Designing a minibinder against flagellar FliJ

The starting design is a 63-residue minibinder that lays two helices against a largely helical face of the flagellar protein FliJ from Halieaceae. All structures and outcomes here are computed predictions; none comes from an experiment.

Target sequence: MRKHRLDKVGVVAKGKVDTAASRLRDALRSEQAEQTRLEQLTEFSREYDQFLERRDADTLSPRQLEEYRRFMHRLHVAVDSQVQTASVSSETVASCSTEWQQASLRERALKNLITQQNAEADREEEKREQAKLESNWTRNPELEG

Starting design: NKMTLKEELKELIKGAEAFKKVFEEQLKTADPEEAKKYKEMLKKLNKIIKKIKKMLKEVEEEE

On the binder's first helix, L12, A16 and F19 cover the area around target F71, while V22, F23 and Q26 meet target L60 and Q64. The second helix runs along target F51, Y48 and F44 toward R37. Each round edits the parent sequence, meaning the best design so far, and is compared with it.

Round 1 makes E8L/F19M/K44E, and the predicted effect is unfavorable for binding. In the parent, binder F19 nestles among target Y48, F51, E67 and Y68, K44 lies against target F51, and E8 only grazes the surface. The variant cannot be placed reliably. Losing a ring among aromatic neighbors is a plausible cost, though the edits cannot be separated.

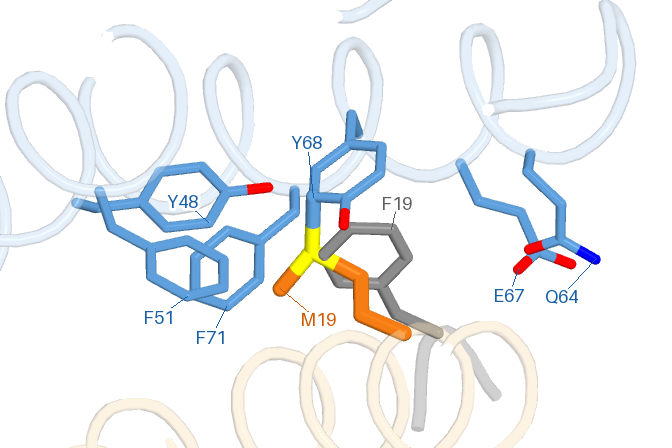
F19M near target Y48, F51, Y68 and F71, with the old side chain gray, the new one orange and target residues blue. The close-ups each come from a single predicted structure, whose polar contacts are dashed; the text counts only contacts that most of the models share.

Round 2 tries G15W/V22D/K44D, whose predicted affinity comes out behind the parent's. Binder G15 sits just off target F71, V22 against Q64 and K44 against F51. No dependable pose emerges. Tryptophan may need more room than glycine leaves, and the short, charged aspartates offer little packing surface.

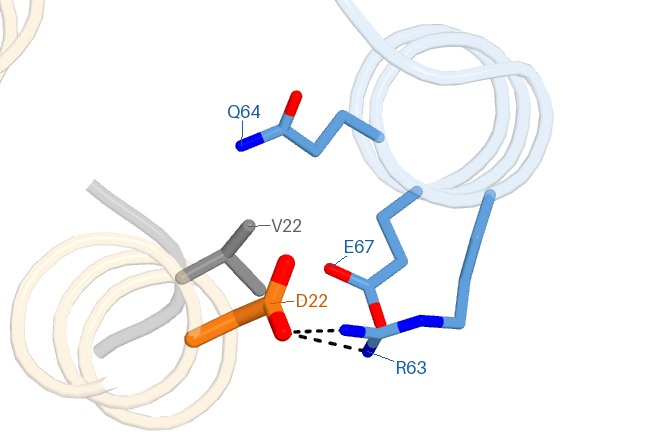
V22D beside target R63, Q64 and E67.

In round 3, E8W/L45Y likely disfavors complex formation strongly. Binder E8 skims target R74 and V77, and L45 rests on target Y48. The variant's position is uncertain, but a bulky ring at 45 may crowd a spot that leucine already fills.

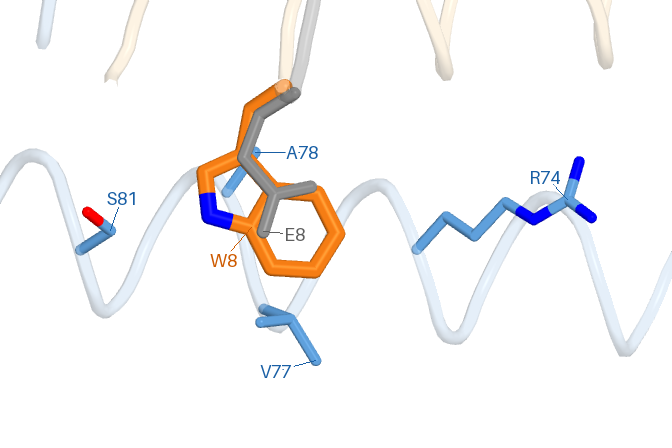
E8W with target R74, V77, A78 and S81.

Round 4 introduces L12N/L45E, and modeling suggests that the binder loses much of its affinity. These leucines cover target F71, R74 and L75 from the first helix and Y48 from the second. No convincing complex forms in the model, probably because polar groups give up water to enter a greasy interface and get little in return.

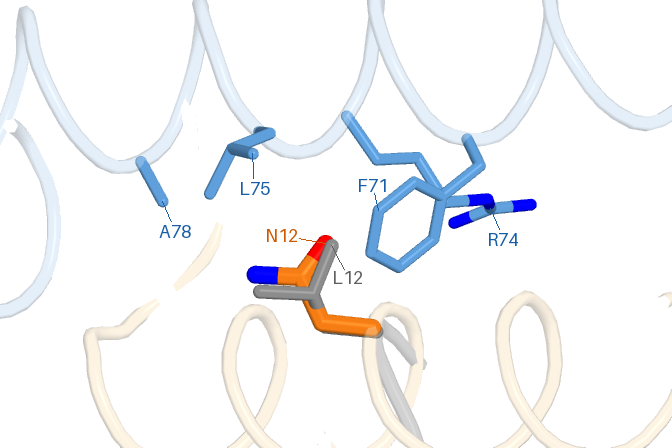
L12N overlaid on the parent's pose, near target F71, R74 and L75.

Round 5 gives Y38H/K51F/I52N, likely a far poorer binder than the parent. Binder K51 and I52 both lean on target F44, while Y38 brushes target T59. The variant has no trustworthy placement. Asparagine is a poor substitute for isoleucine against a phenyl ring, which could be part of the loss.

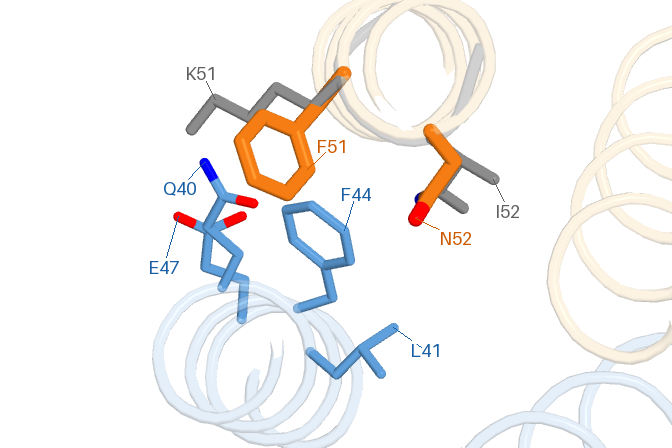
K51F and I52N overlaid on the parent's pose, near target L41, F44 and E47.

Round 6 makes A16Y/Q26T/M41I, with a strongly unfavorable predicted effect on binding. In the parent, A16 fits against target F71, Q26 hydrogen-bonds to target Q64, and M41 touches target F51. The new contacts cannot be read with confidence. Tyrosine may overfill alanine's space, and threonine may be too short to reach Q64.

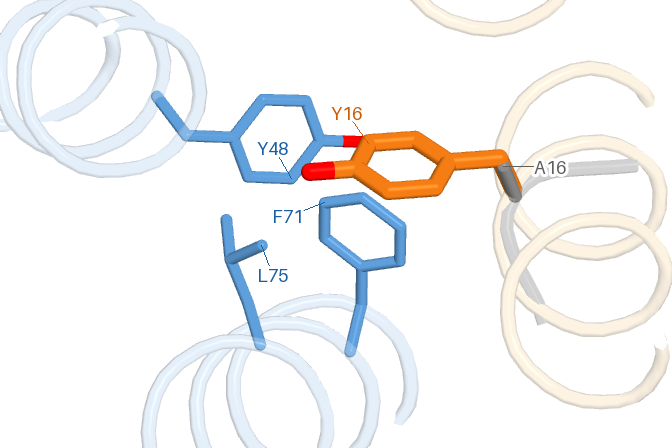
A16Y overlaid on the parent's pose, with target Y48, F71 and L75.

For round 7, F19W/M55E/E62G, predicted affinity falls far behind the parent's. The edits enlarge the binder's ring beside target Y48 and Y68, put a charge where M55 spans target R37, Q40, L41 and F44, and remove E62's salt bridge to target R37. The model settles on no clear pose, and any of these changes could be responsible.

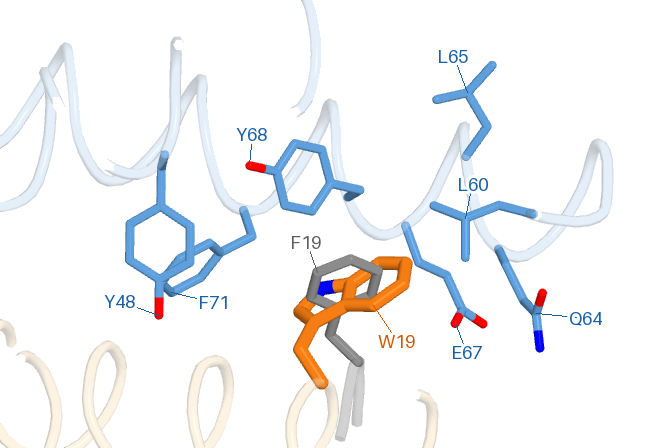
F19W among target Y48, Q64, E67, Y68 and F71.

In round 8, E11F/G15A likely favors complex formation strongly. Binder F11 lies against target R74 as the glutamate did, now offering a flat ring to the arginine. Where G15 hardly reached target F71, A15 packs against both F71 and R74. Its methyl group plausibly fills a small gap, and alanine also favors a helix more than glycine does.

Farther along, binder E25 gains a salt bridge to target R63 and Q26 a hydrogen bond to target S61, while F19 loses touch with target F51. The credit cannot be divided between the edits, and both enter the parent sequence.

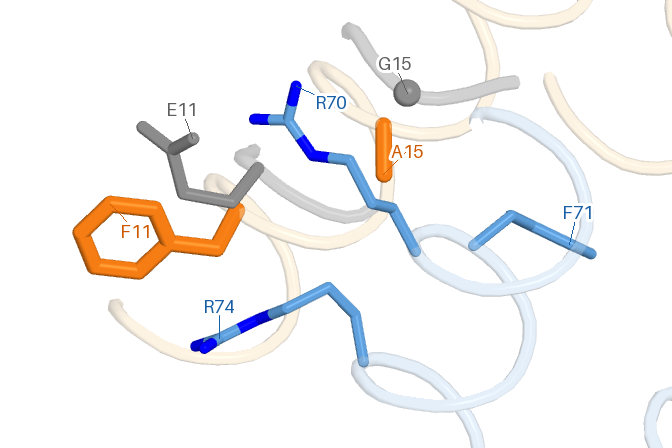
G15A and E11F beside target R70, F71 and R74.

Round 9 introduces L5K/V22S, and modeling suggests that the binder gains affinity. L5 made only glancing contact with target R37, L41 and Q82, whereas K5 forms a salt bridge with target E34, despite the nearby positive charge of R37. Binder S22 keeps valine's contact with target Q64 but gives up R63 and E67, and Q26 loses its bond to target S61. The new charge pair is the likelier source of the gain. Both edits carry forward.

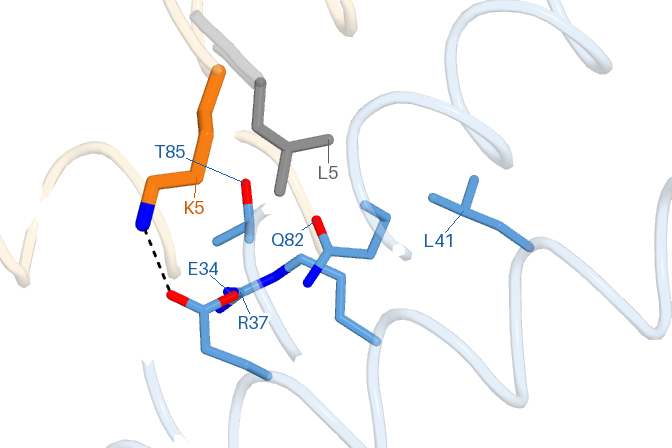
L5K near target E34, R37, L41 and Q82.

Round 10 gives L12E/A18V/V59T, likely a much poorer binder than the parent. Binder A18 is barely in reach of target E67, and V59 rests on target R37. With no reliable pose to inspect, suspicion falls on the charge at 12, where leucine covered target F71 and L75. This would agree with round 4.

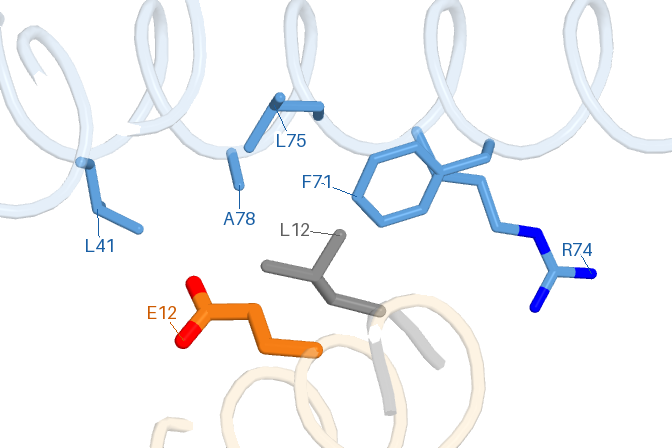
L12E facing target F71, R74, L75 and A78.

Round 11 makes L12Y/F23E/K37Y, and the predicted effect on binding is strongly unfavorable. Binder K37 has no lasting contact in this parent, but F23 packs against target L60 and Q64, and L12 against the F71 patch. The variant's placement is unresolved. Glutamate removes the ring at 23, and tyrosine may be too large or too polar at 12.

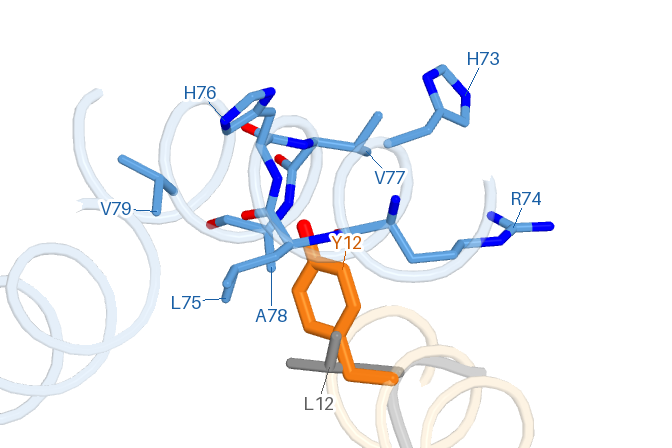
L12Y overlaid on the parent's pose, near target R74, L75 and A78.

In round 12, the predicted affinity of L45F/M55F comes out far behind the parent's. Binder F45 adds target F44 to leucine's contact with Y48, but F55 keeps only target R37, losing methionine's hold on Q40 and L41. Binder I48 also parts from target Y48, and V59 from R37. The rigid rings seem to disturb their neighbors, so more hydrophobic bulk need not mean better packing.

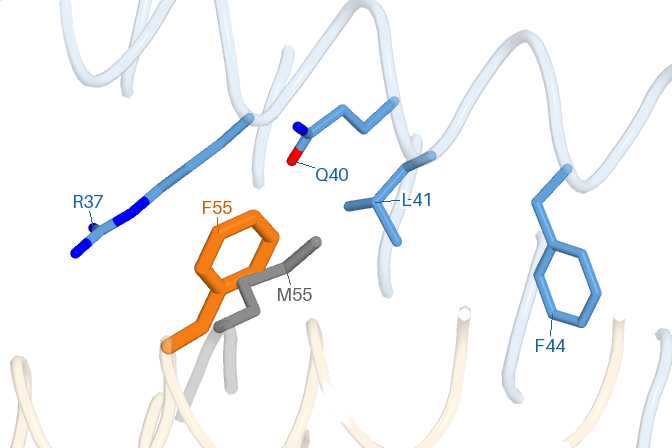
M55F with target R37, Q40, L41 and F44.

In round 13, K5L/F23Q likely disfavors complex formation by a wide margin. Leucine at 5 forfeits the salt bridge to target E34. Binder Q23 only skims target L60 and Q64, where phenylalanine sat firmly, and S22 loses Q64 too. Binder K51 gains a salt bridge to target E47 and M55 a contact with target F44, apparently too little to make up for weakening both ends of the first helix.

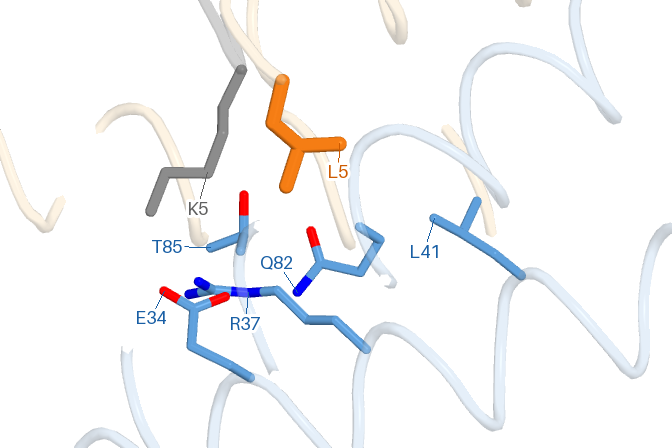
K5L near target E34, R37, L41 and Q82.

Round 14 introduces K5R/E8K, and modeling suggests that the binder retains about the same affinity. R5 keeps the salt bridge to target E34 and adds a hydrogen bond to target Q82. K8 packs against target V77 and S81, where glutamate just brushed S81. These extra contacts bring no clear predicted benefit, and the parent stays.

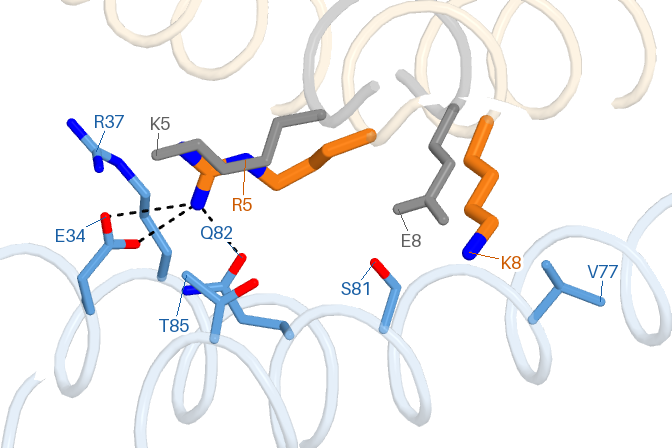
K5R and E8K with target E34, R37, V77, S81 and Q82.

Round 15 gives K5R/E34T/M41D, likely a better binder than the parent. R5 pairs with target E34 as lysine did. The binder's own position 34, previously without a steady partner, now lightly touches target T59. D41 preserves methionine's contact with target F51 and adds a salt bridge to target R55, while binder F19 and F23 both pick up contact with F51.

Because K5R was part of a neutral result in round 14, the bridge from D41 is an attractive explanation, though it is never tested alone. All three edits join the parent sequence.

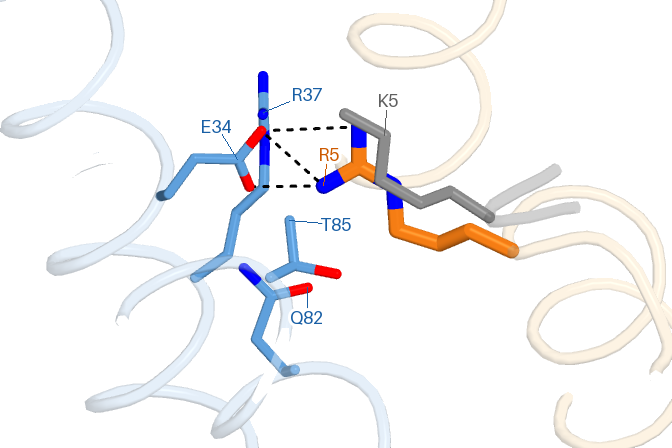
K5R near target E34, R37, Q82 and T85.

Round 16 makes A18G/M55L, with a neutral predicted effect on binding. Binder position 18 only grazes target E67 either way. L55 holds target R37 and L41 but lets go of Q40, and binder V59 loses R37. Unlike F55, leucine retains L41, which may be why it is tolerated. Neither edit is kept.

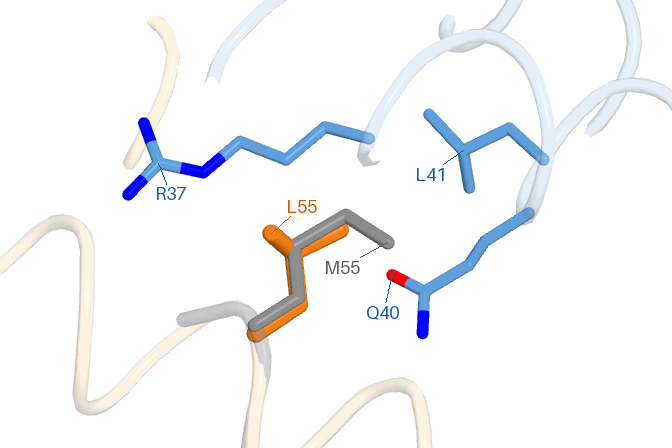
M55L against target R37, Q40 and L41.

In round 17, the predicted affinity of E8I/E40K comes out about even with the parent's. Binder position 8 trades a hydrogen bond to target S81 for packing against V77 and A78, perhaps an equal exchange. Binder position 40 has no steady partner with either charge. The parent is unchanged.

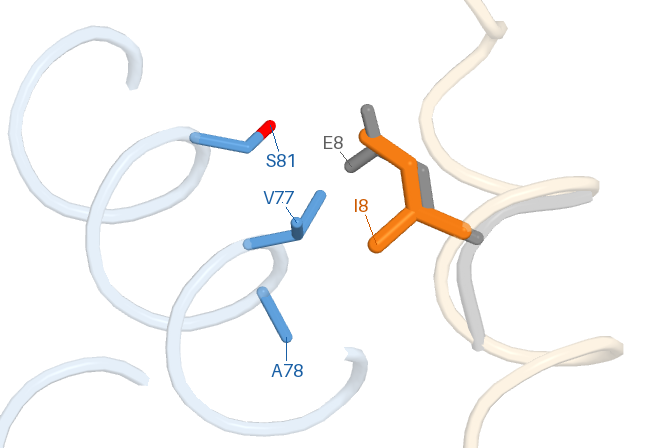
E8I beside target V77, A78 and S81.

The best design overall is therefore that of round 15, which differs from the start by L5R/E11F/G15A/V22S/E34T/M41D. It is predicted to bind far better than the starting design, with a confidently modeled interface.

Final design: NKMTRKEELKFLIKAAEAFKKSFEEQLKTADPETAKKYKEDLKKLNKIIKKIKKMLKEVEEEE

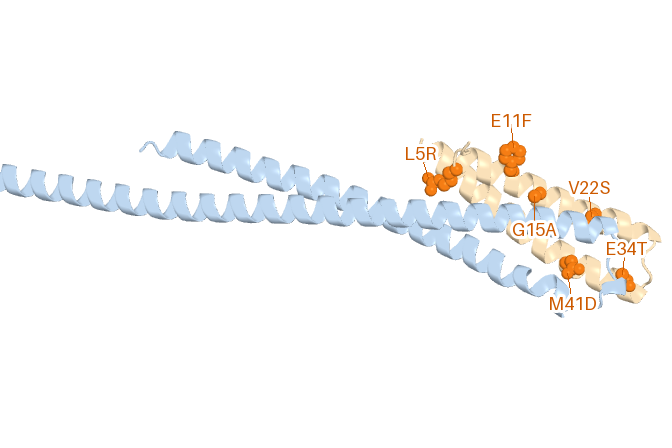
The final complex, with the target pale blue, the binder pale orange and side chains that differ from the start as orange spheres.

The predictions favor a binder that closely covers the target's aromatic stripe of F44, Y48, F51, Y68 and F71. On the first helix, this means leucine at 12, alanine at 15 and 16, and phenylalanine at 19 and 23, with a further phenylalanine at 11 against target R74. On the second, it means aliphatic side chains at 45, 48 and 52, and methionine or leucine at 55 against target L41.

Around that stripe, the favored designs match the target's charges: lysine or arginine at binder 5 for target E34, aspartate at 41 for target R55, and glutamates at 58 and 62 for target R37. Binder positions 8, 18 and 40 appear more forgiving. The changes to avoid are polar or charged residues at 12, 23, 45, 52 and 55, and large rings at 12, 15, 16, 45 and 55. Since every round combines edits, these preferences remain inferences from the predicted patterns.